# Engineering an antibody Fv against a DNA alkylation repair protein

The target was a DNA alkylation repair protein from a Bacillota bacterium.

Target sequence: MAERYLCPICRSNRSAFEIIFKLSREIRKDPETGEELFQADSMSVMLRNDRPELEVKCLKCGYTGYEGLFIKAARQGAS

Starting Fv, with heavy (HC) and light (LC) chains each numbered sequentially: VH: EVQLQQSGAELVRPGALVKLSCKASGFTSTYDYTHWVKQRPEQGLELIGWILPLFDLTIYDPKFQDKASITADTSSNTAYLQLSSLTSEDTAVYYCARAFFEVIGYWGQGTTLTVSS VL: DIKMTQSPSSMSASLGESVTITCKASRDVEDYLSWYQQKPWKSPKTLIYYGDLLADGVPSRFSGSGSGQDYSLTISSLESDDTATYYCLQTYEGPGTFGSGTKLELK

This is the structural model for those sequences.
């Protein structure tokens, strides 16, 4: 199901957004030299409550928040 | 518009292994989750787990951790549910559902699995 | 682990009436709450998501409300086609948890 977005802050952007996930990779460093002694083979998506932490960014004004805020803003502005 | 087509009904014996499929057609996104849902006869819906192929991430309800294995083949737009060590408790209809982030928007028609001796 | 308590488990109502079904979560689910309709022998259908957003093609006589731990689905101007079982789902904590369902029958 495709949902329309509106930035809830600038209320003028309906088209240009970024979908943001946060990635991490475990490393271990030598405390004396600063060398990385270990790094995990791949990047992992960061989880919050066993779900990927995800945000939407407005490319016009820079506001970042969760998807529901953008969908609700679009529906409220459709009067 | 997305359509989800699930594999046909299965009649299997206890102890067997079965692999169910859910093929999506139409527009899909790289952010779609595929959920698997179990419904025993005359019972409610139970969420087995889901897969987010973008990150090869699969999350299961602890109740199904040792029963179910969820996989996906993004090239064929197909998700799979494998159930092992089948018992009569596994007799159910199994649904797949596609979600964009937190929102389930499309449901498959369901696959009936009957485990009978 | 988030537990979902859905009530009532079943109910009967007359055409044209309004009914309300409730779901209570054991913790705040921050509007990650959705509602589904399932008719006999059919796949579930999404009605409401993000607490109060109506899915495409769902009649406006369905509405969602609530926040935090307490959510409701209200169906106004009941029609015979509304005979179904209704489920809530929390997706705040993965993988998610369905309520036990509410079976609604029209007299």
């Amino acid at each position: 199901m495709a949902e329309r977005y509106l930035c809830p802050i600038c209320r003028s952007n309906r088209s240009a957004f970024e979908i943001i996930f946060k990635l991490s990779r475990e490393i271990r460093k030598d405390p004396e030299t600063g060398e990385e002694l270990f790094q995990a083979d791949s990047m992992s998506v960061m989880l919050r409550n066993d779900r990927p932490e995800l945000e939407v960014k407005c490319l016009k004004c820079g506001y970042t928040g969760y998807e529901g805020l953008f969908i609700k803003a679009a529906r409220q502005g459709a009067s | 518009e997305v359509q989800l087509q699930q594999s046909g009904a299965e009649l299997v014996r206890p102890g067997a292994l079965v692999k169910l499929s859910c093929k999506a057609s139409g527009f899909t996104s790289t952010y779609d989750y595929t959920h698997w849902v179990k419904q025993r006869p005359e019972q409610g819906l139970e969420l087995i787990g889901w897969i987010l192929p973008l990150f090869d991430l699969t999350i299961y309800d602890p109740k199904f951790q040792d029963k179910a294995s969820i996989t996906a083949d993004t090239s064929s737009n197909t998700a799979y549910l494998q159930l092992s060590s089948l018992t009569s408790e596994d007799t159910a209809v199994y649904y797949c559902a596609r979600a964009f982030f937190e929102v389930i928007g499309y449901w498959g028609q369901g696959t009936t699995l009957t485990v009978s001796s | 682990d988030i537990k979902m308590t859905q009530s009532p488990s079943s109910m009967s109502a007359s055409l044209g009436e309004s009914v309300t079904i409730t779901c209570k979560a054991s913790r705040d689910v921050e509007d990650y709450l959705s509602w589904y309709q399932q008719k006999p022998w059919k796949s579930p259908k999404t009605l409401i998501y993000y607490g109060d957003l109506l899915a495409d093609g769902v009649p406006s006589r369905f509405s969602g409300s609530g926040s935090g731990q307490d959510y409701s689905l209200t169906i106004s101007s009941l029609e015979s086609d509304d005979t179904a079982t209704y489920y809530c789902l929390q997706t705040y904590e993965g993988p998610g948890t369905f309520g036990s369902g509410t079976k609604l029958e029209l007299k």

All structures and binding outcomes described here were computed by a predictive model rather than measured.

## LC CDR-L2 and the surrounding loops

In trial 1, LC L54G appeared in the model to leave the binder no better or worse at binding the target. Leucine had hydrogen-bonded to target R75 through its backbone, and glycine did the same, which suggested that the side chain mattered little. The starting design remained the reference, the best design so far and the basis for the next trial.

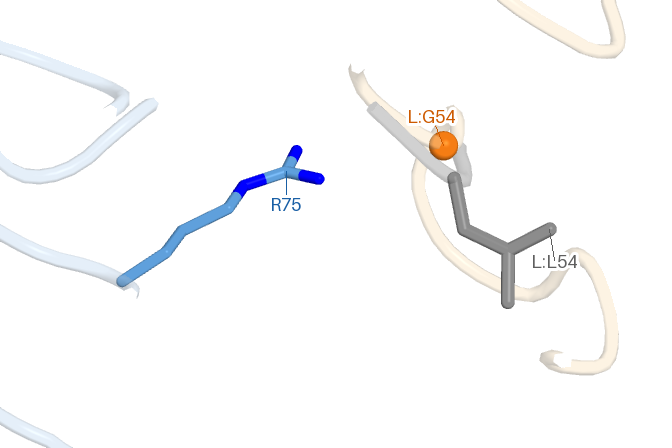
LC L54G beside target R75, with the old side chain in gray, the new residue in orange and the target in blue. In every panel, a dashed line is a polar contact in that particular model; the discussion ignores those that don't recur across predictions.

After HC L57M + LC L53Y + LC E93H in trial 2, the binder was predicted to hold the target more loosely than the reference did. Beforehand, HC L57 had rested on target P52, LC L53 on the helical target residues I71, K72 and R75, and LC E93 on target N49. The variant could not be placed reliably on the target, so its contacts were unknown and no single mutation could be blamed. It was discarded.

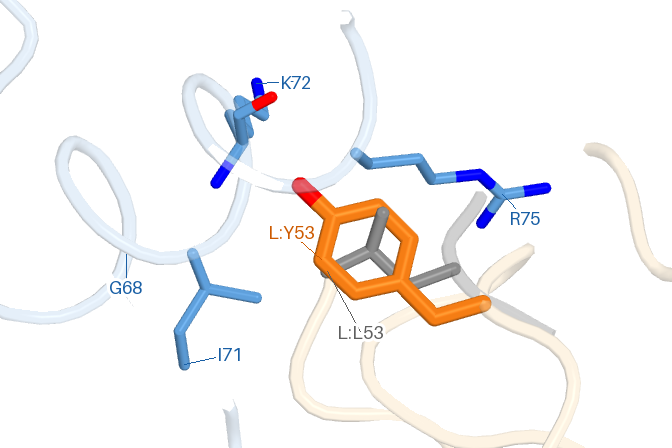
LC L53Y with target G68, I71, K72 and R75.

In trial 3, the affinity of the HC Y33P + HC I59V + HC Y106F variant was estimated to be lower than that of the reference. Proline at HC 33 gave up the tyrosine's packing against target P52, while HC 59 only grazed target D50 with either side chain. Phenylalanine at HC 106, lacking a hydroxyl, lost both the hydrogen bond to the backbone of target M1 and the packing against that residue. HC F55 and HC F101 also lost contacts. Any of these losses could have contributed, and the reference stood.

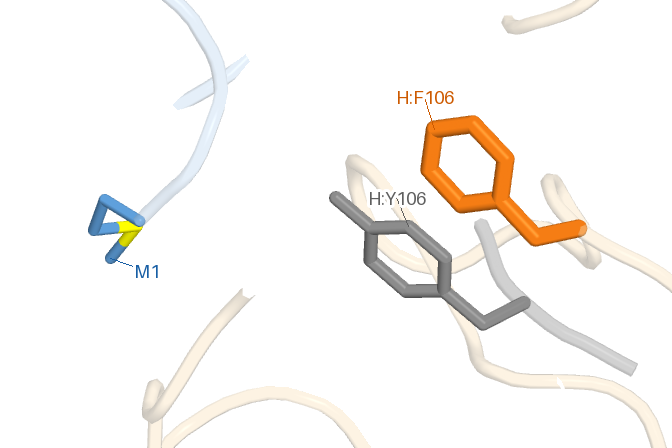
HC Y106F with target M1.

Grafting HC F100D + LC Y50W onto the reference in trial 4 left its predicted grip about unchanged. HC F100 had leaned on target E67, whereas aspartate merely brushed target M1. Tryptophan at LC 50 preserved the contact with target G68 and the backbone hydrogen bond to target K72, but lost the hydrogen bond to target E67 and the packing against target I71. The contacts did not explain why these losses were tolerated. Neither mutation was kept.

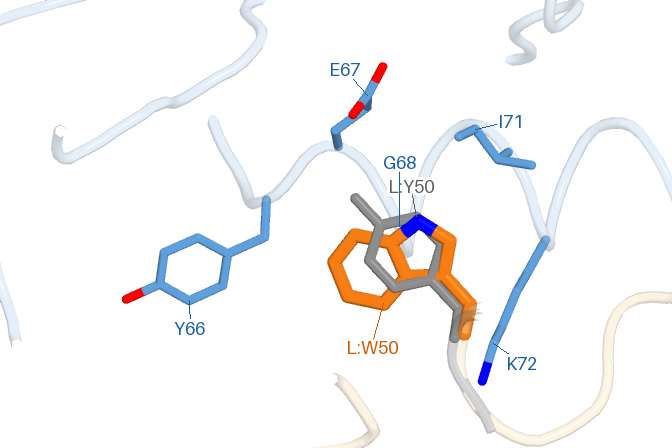
LC Y50W with target Y66, E67, G68, I71 and K72.

In trial 5, there was reason to expect that HC F55D + LC L53I + LC L54N made binding far weaker. HC F55 had covered a hydrophobic patch formed by target F21, L23 and V45, LC L53 had lain along the target helix, and LC L54 had bonded to target R75. No dependable bound structure emerged for the variant. Placing a charged aspartate against the hydrophobic patch was a plausible cause, although the LC mutations could not be excluded. The reference was retained.

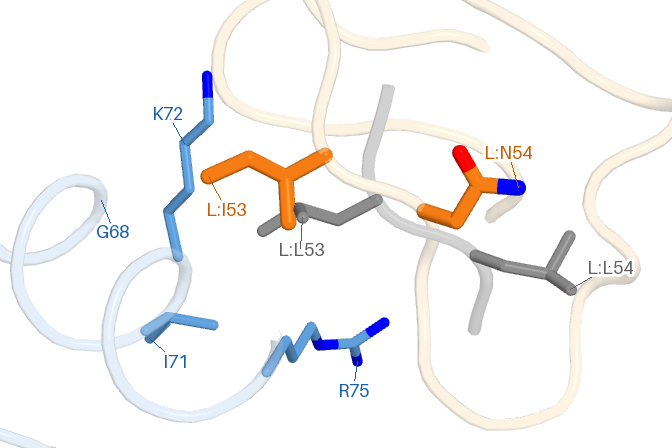
LC L53I + LC L54N with target G68, I71, K72 and R75.

## HC CDR-H2 and the target loop around P52

In trial 6, HC L57F appeared in the model to leave the binder better at binding the target. Leucine had contacted target P52 alone, while phenylalanine reached target L47 as well. Nearby, HC I59 settled against target D50, and LC Y32 and the backbone of LC Y92 engaged target R51, although HC Y33 slipped off target P52. The broad aromatic ring probably covered the nonpolar face of this loop more fully. This variant became the reference.

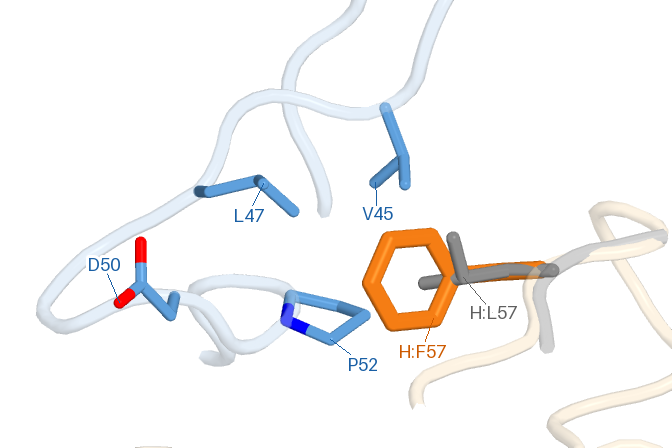
HC L57F with target V45, L47, D50 and P52.

After HC F57M in trial 7, the binder was predicted to hold on far more loosely than the reference. Methionine still touched target L47 and P52, so reaching those residues was apparently not enough. A flexible chain may have fitted them less well than a rigid, flat ring. Elsewhere, HC Y33 and HC F100 gained packing, but HC Y31 left target I19, LC Y32 left target R51, and the salt bridge between LC E30 and target R48 broke. Phenylalanine stayed.

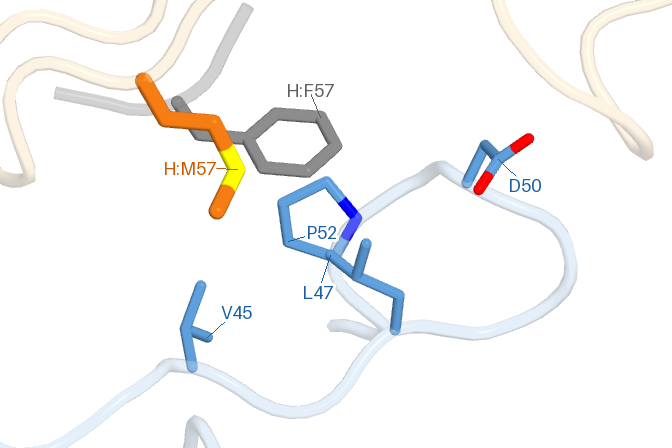
HC F57M with target V45, L47, D50 and P52.

## HC CDR-H1, HC CDR-H3 and the target helix

In trial 8, the affinity of the HC Y31M + HC V103I + HC G105Y variant was estimated to exceed that of the reference. Methionine at HC 31 kept the contact with target I19 and exchanged target F21 for target L54. HC 103 and HC 105 had made no stable contact before; now isoleucine skimmed target E3, E67 and I71, and tyrosine lay against target M1. HC F101 also reached target V56, while HC Y106 lost its hydrogen bond to target M1. Added hydrophobic packing was a likely explanation, though this trial could not apportion the credit. All three mutations entered the reference.

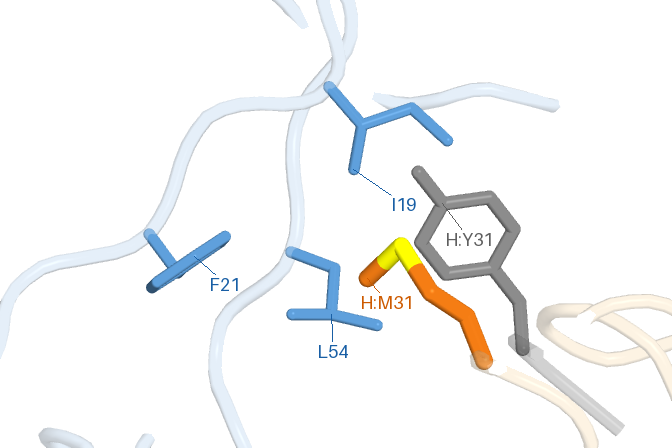
HC Y31M with target I19, F21 and L54.

Introducing LC Y50F in trial 9 loosened the predicted grip. Removing the hydroxyl eliminated the hydrogen bond to target E67, and packing against target E67 and I71 went with it. The contacts with target G68 and K72 survived. The hydroxyl may have helped seat this ring on the helix, but the bond was probably not indispensable: the larger tryptophan had lost it without evident cost in trial 4, albeit alongside another mutation. Tyrosine was retained.

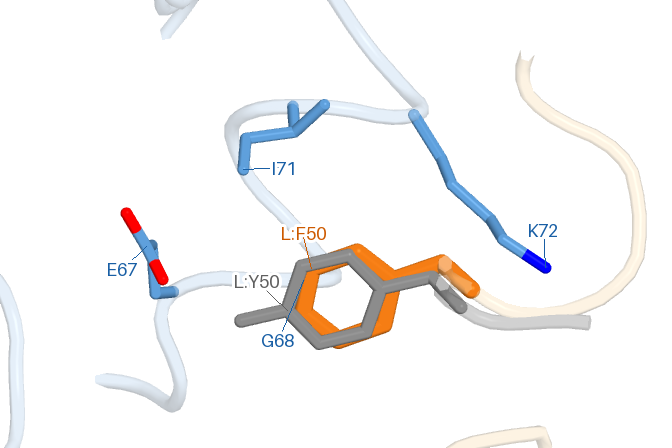
LC Y50F with target E67, G68, I71 and K72.

In trial 10, LC L54E was expected to make binding neither stronger nor weaker. The backbone hydrogen bond to target R75 persisted, and glutamate formed no salt bridge with that arginine despite its opposite charge. As with glycine, the position seemed to act through its main chain. The mutation was not adopted.

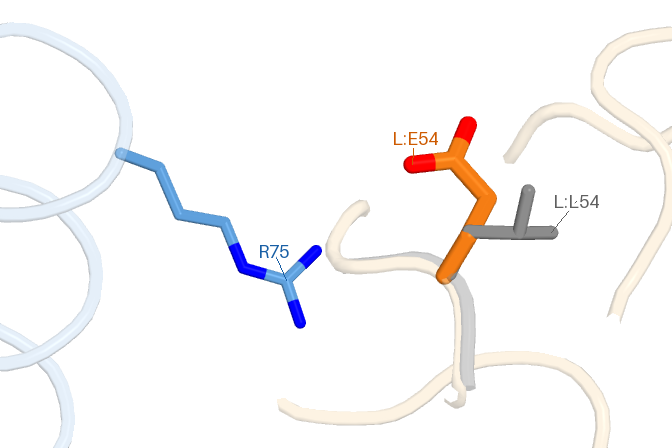
LC L54E with target R75.

In trial 11, HC T34S left modelled binding about where it had been. Neither threonine nor serine made lasting contact with the target. Around them, HC L52 gained packing against target F21 and HC Y106 recovered its bond to target M1, while HC M31 and HC F101 lost some hydrophobic contacts. These shifts may have offset one another, and the reference was unchanged.

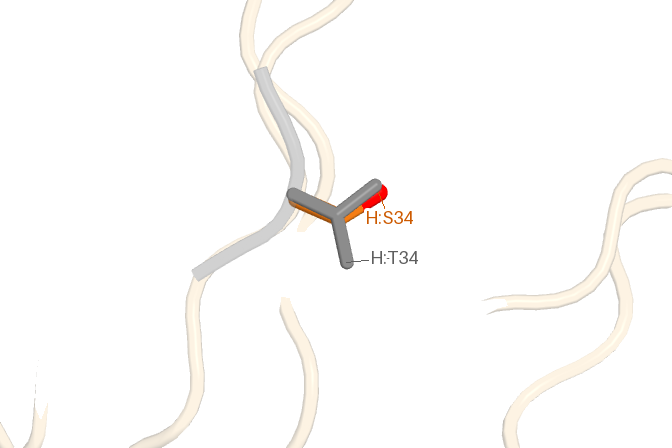
HC T34S, with no target residue near enough to be drawn.

## LC CDR-L3 and the loops around target R51

After HC F57R + LC E93G + LC G94H in trial 12, the predicted hold was looser than that of the reference. Arginine at HC 57 abandoned target L47 and P52 for target V45. Glycine at LC 93 lost the packing against target N49, although it also removed a negative charge near target D50. Histidine at LC 94 kept the main-chain bond to target N49 and added packing there. The salt bridge from LC E30 to target R48 and the bond from LC T91 to target R51 disappeared. A cost for losing the HC 57 ring would agree with trial 7, but was not isolated here. The variant was dropped.

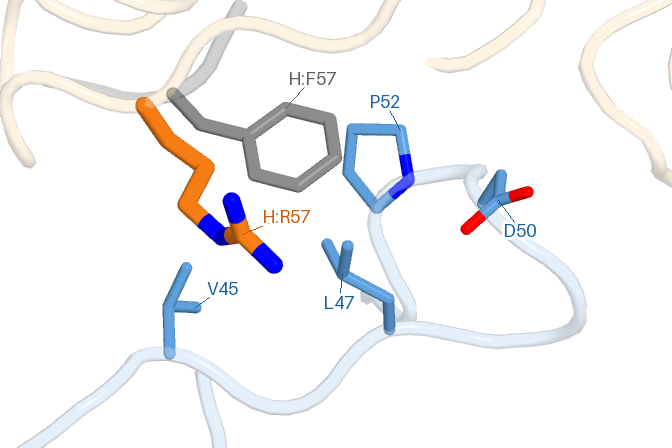
HC F57R with target V45, L47, D50 and P52.

In trial 13, the HC F100Y + LC T91D variant had a higher estimated affinity than the reference. HC F100 had rested on target I19, whereas tyrosine only brushed target Y5, I19 and E67. Aspartate at LC 91 maintained the backbone hydrogen bond to target R51. HC E102 gained packing against that arginine, but also came close to the like-charged target E67. Extra negative charge near target R51 may have helped, although LC D91 formed no salt bridge and the contacts did not clearly explain the gain. Both mutations were carried forward.

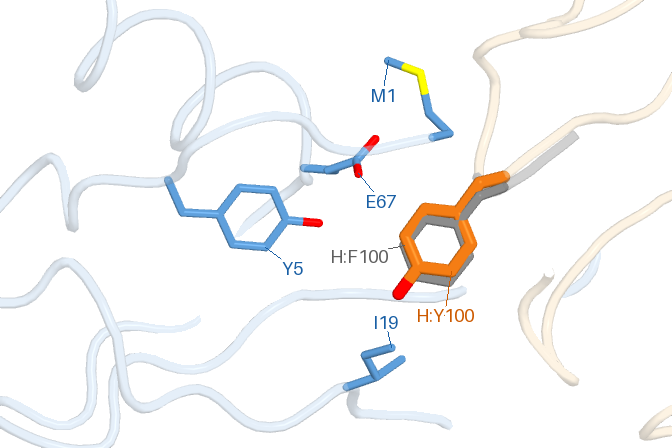
HC F100Y with target M1, Y5, I19 and E67.

Grafting LC L53W + LC D91Y onto the reference in trial 14 greatly loosened its predicted grip. Tryptophan contacted target I71, K72 and R75 just as leucine had, and tyrosine kept the backbone bond to target R51, so the direct contacts offered no explanation. Farther away, HC M31 lost target L54, and HC F101 traded target V56 for target F21. The bulkier side chains may have shifted the binder, or the lost charge may have mattered. Neither was kept.

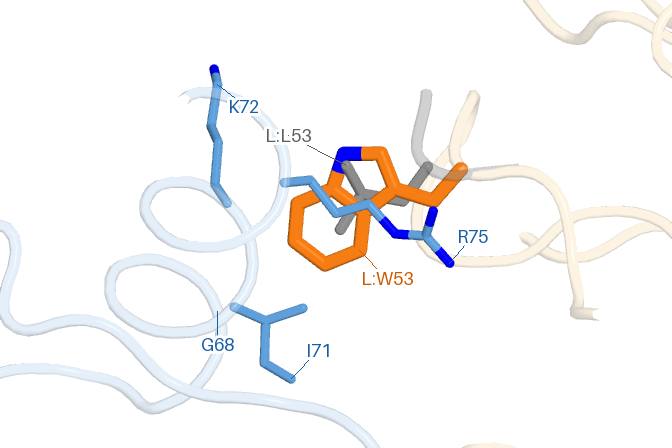
LC L53W with target G68, I71, K72 and R75.

## HC CDR-H3 and the target N-terminus

In trial 15, there was reason to expect that HC Y33A + HC F101Y + LC Y49S made binding much weaker. The framework residue LC Y49 had hydrogen-bonded to target E3 and R75 and packed against the former; the short serine made no stable contact. Alanine at HC 33 lost only glancing contacts. Tyrosine at HC 101 still met target I19, L54 and E67 but no longer target V56, perhaps because a hydroxyl suited that nonpolar spot poorly. The effects could not be separated, and the reference stood.

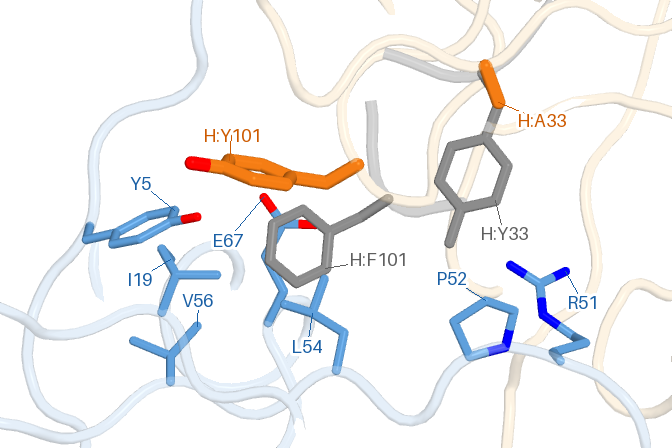
HC F101Y + HC Y33A with target Y5, I19, R51, P52, L54, V56 and E67.

In trial 16, HC Y105G appeared in the model to leave the binder worse at binding the target. Tyrosine had packed against target M1, which glycine scarcely reached. The contacts of HC M31 with target L54, HC F101 with target V56 and the packing of HC E102 against target R51 were also lost. This reversion isolated one mutation from trial 8 and indicated that the tyrosine contributed in its own right, probably by covering the methionine. It was retained.

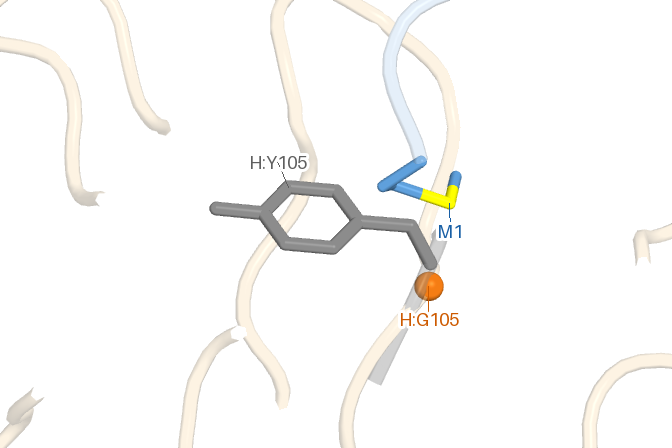
HC Y105G with target M1.

## What the target wants from a binder

The best design overall came from trial 13 and was predicted to bind far better than the start, with a confidently modelled interface. It carried HC Y31M + HC L57F + HC F100Y + HC V103I + HC G105Y + LC T91D.

Final sequence: VH: EVQLQQSGAELVRPGALVKLSCKASGFTSTMDYTHWVKQRPEQGLELIGWILPLFDFTIYDPKFQDKASITADTSSNTAYLQLSSLTSEDTAVYYCARAYFEIIYYWGQGTTLTVSS VL: DIKMTQSPSSMSASLGESVTITCKASRDVEDYLSWYQQKPWKSPKTLIYYGDLLADGVPSRFSGSGSGQDYSLTISSLESDDTATYYCLQDYEGPGTFGSGTKLELK

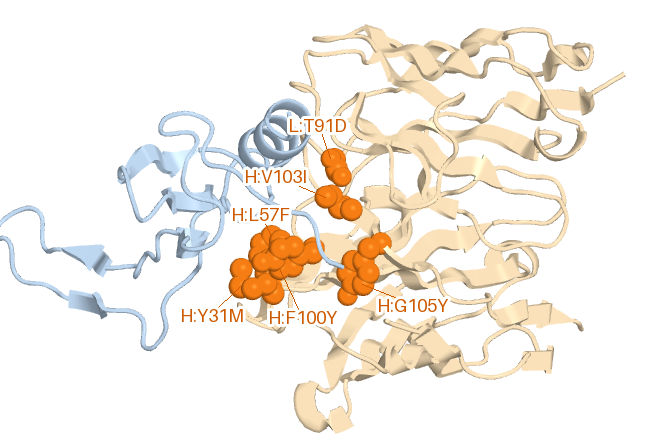
The whole final complex, with the target in pale blue, the binder in pale orange and the side chains that differ from the start as orange spheres.

The predictions most clearly favored aromatic side chains at the positions where single mutations changed the outcome: phenylalanine at HC 57 against target L47 and P52, tyrosine at HC 105 against target M1, and tyrosine at LC 50 against target E67 and its helix.

Evidence from combined mutations was less certain. It favored nonpolar side chains at HC 31, HC 55 and HC 101 (methionine, phenylalanine and phenylalanine) over target I19, F21, L23, V45, L54 and V56. It also favored leucine at LC 53 along the helix, a hydrogen-bonding tyrosine at LC 49, and HC Y100 together with LC D91. In the best model, the acidic HC E102, LC E30 and LC D52 paired with target R51, R48 and K72, respectively, although these binder positions were never varied.

The predictions argued against methionine at HC 57, phenylalanine at LC 50 and glycine at HC 105. More tentatively, they disfavored a charge at HC 55 or HC 57, a large ring at LC 53 or LC 91, and a short side chain at LC 49. Little was gained by changing LC 54, which bonded through its backbone, or HC 34, which made no stable contact with the target.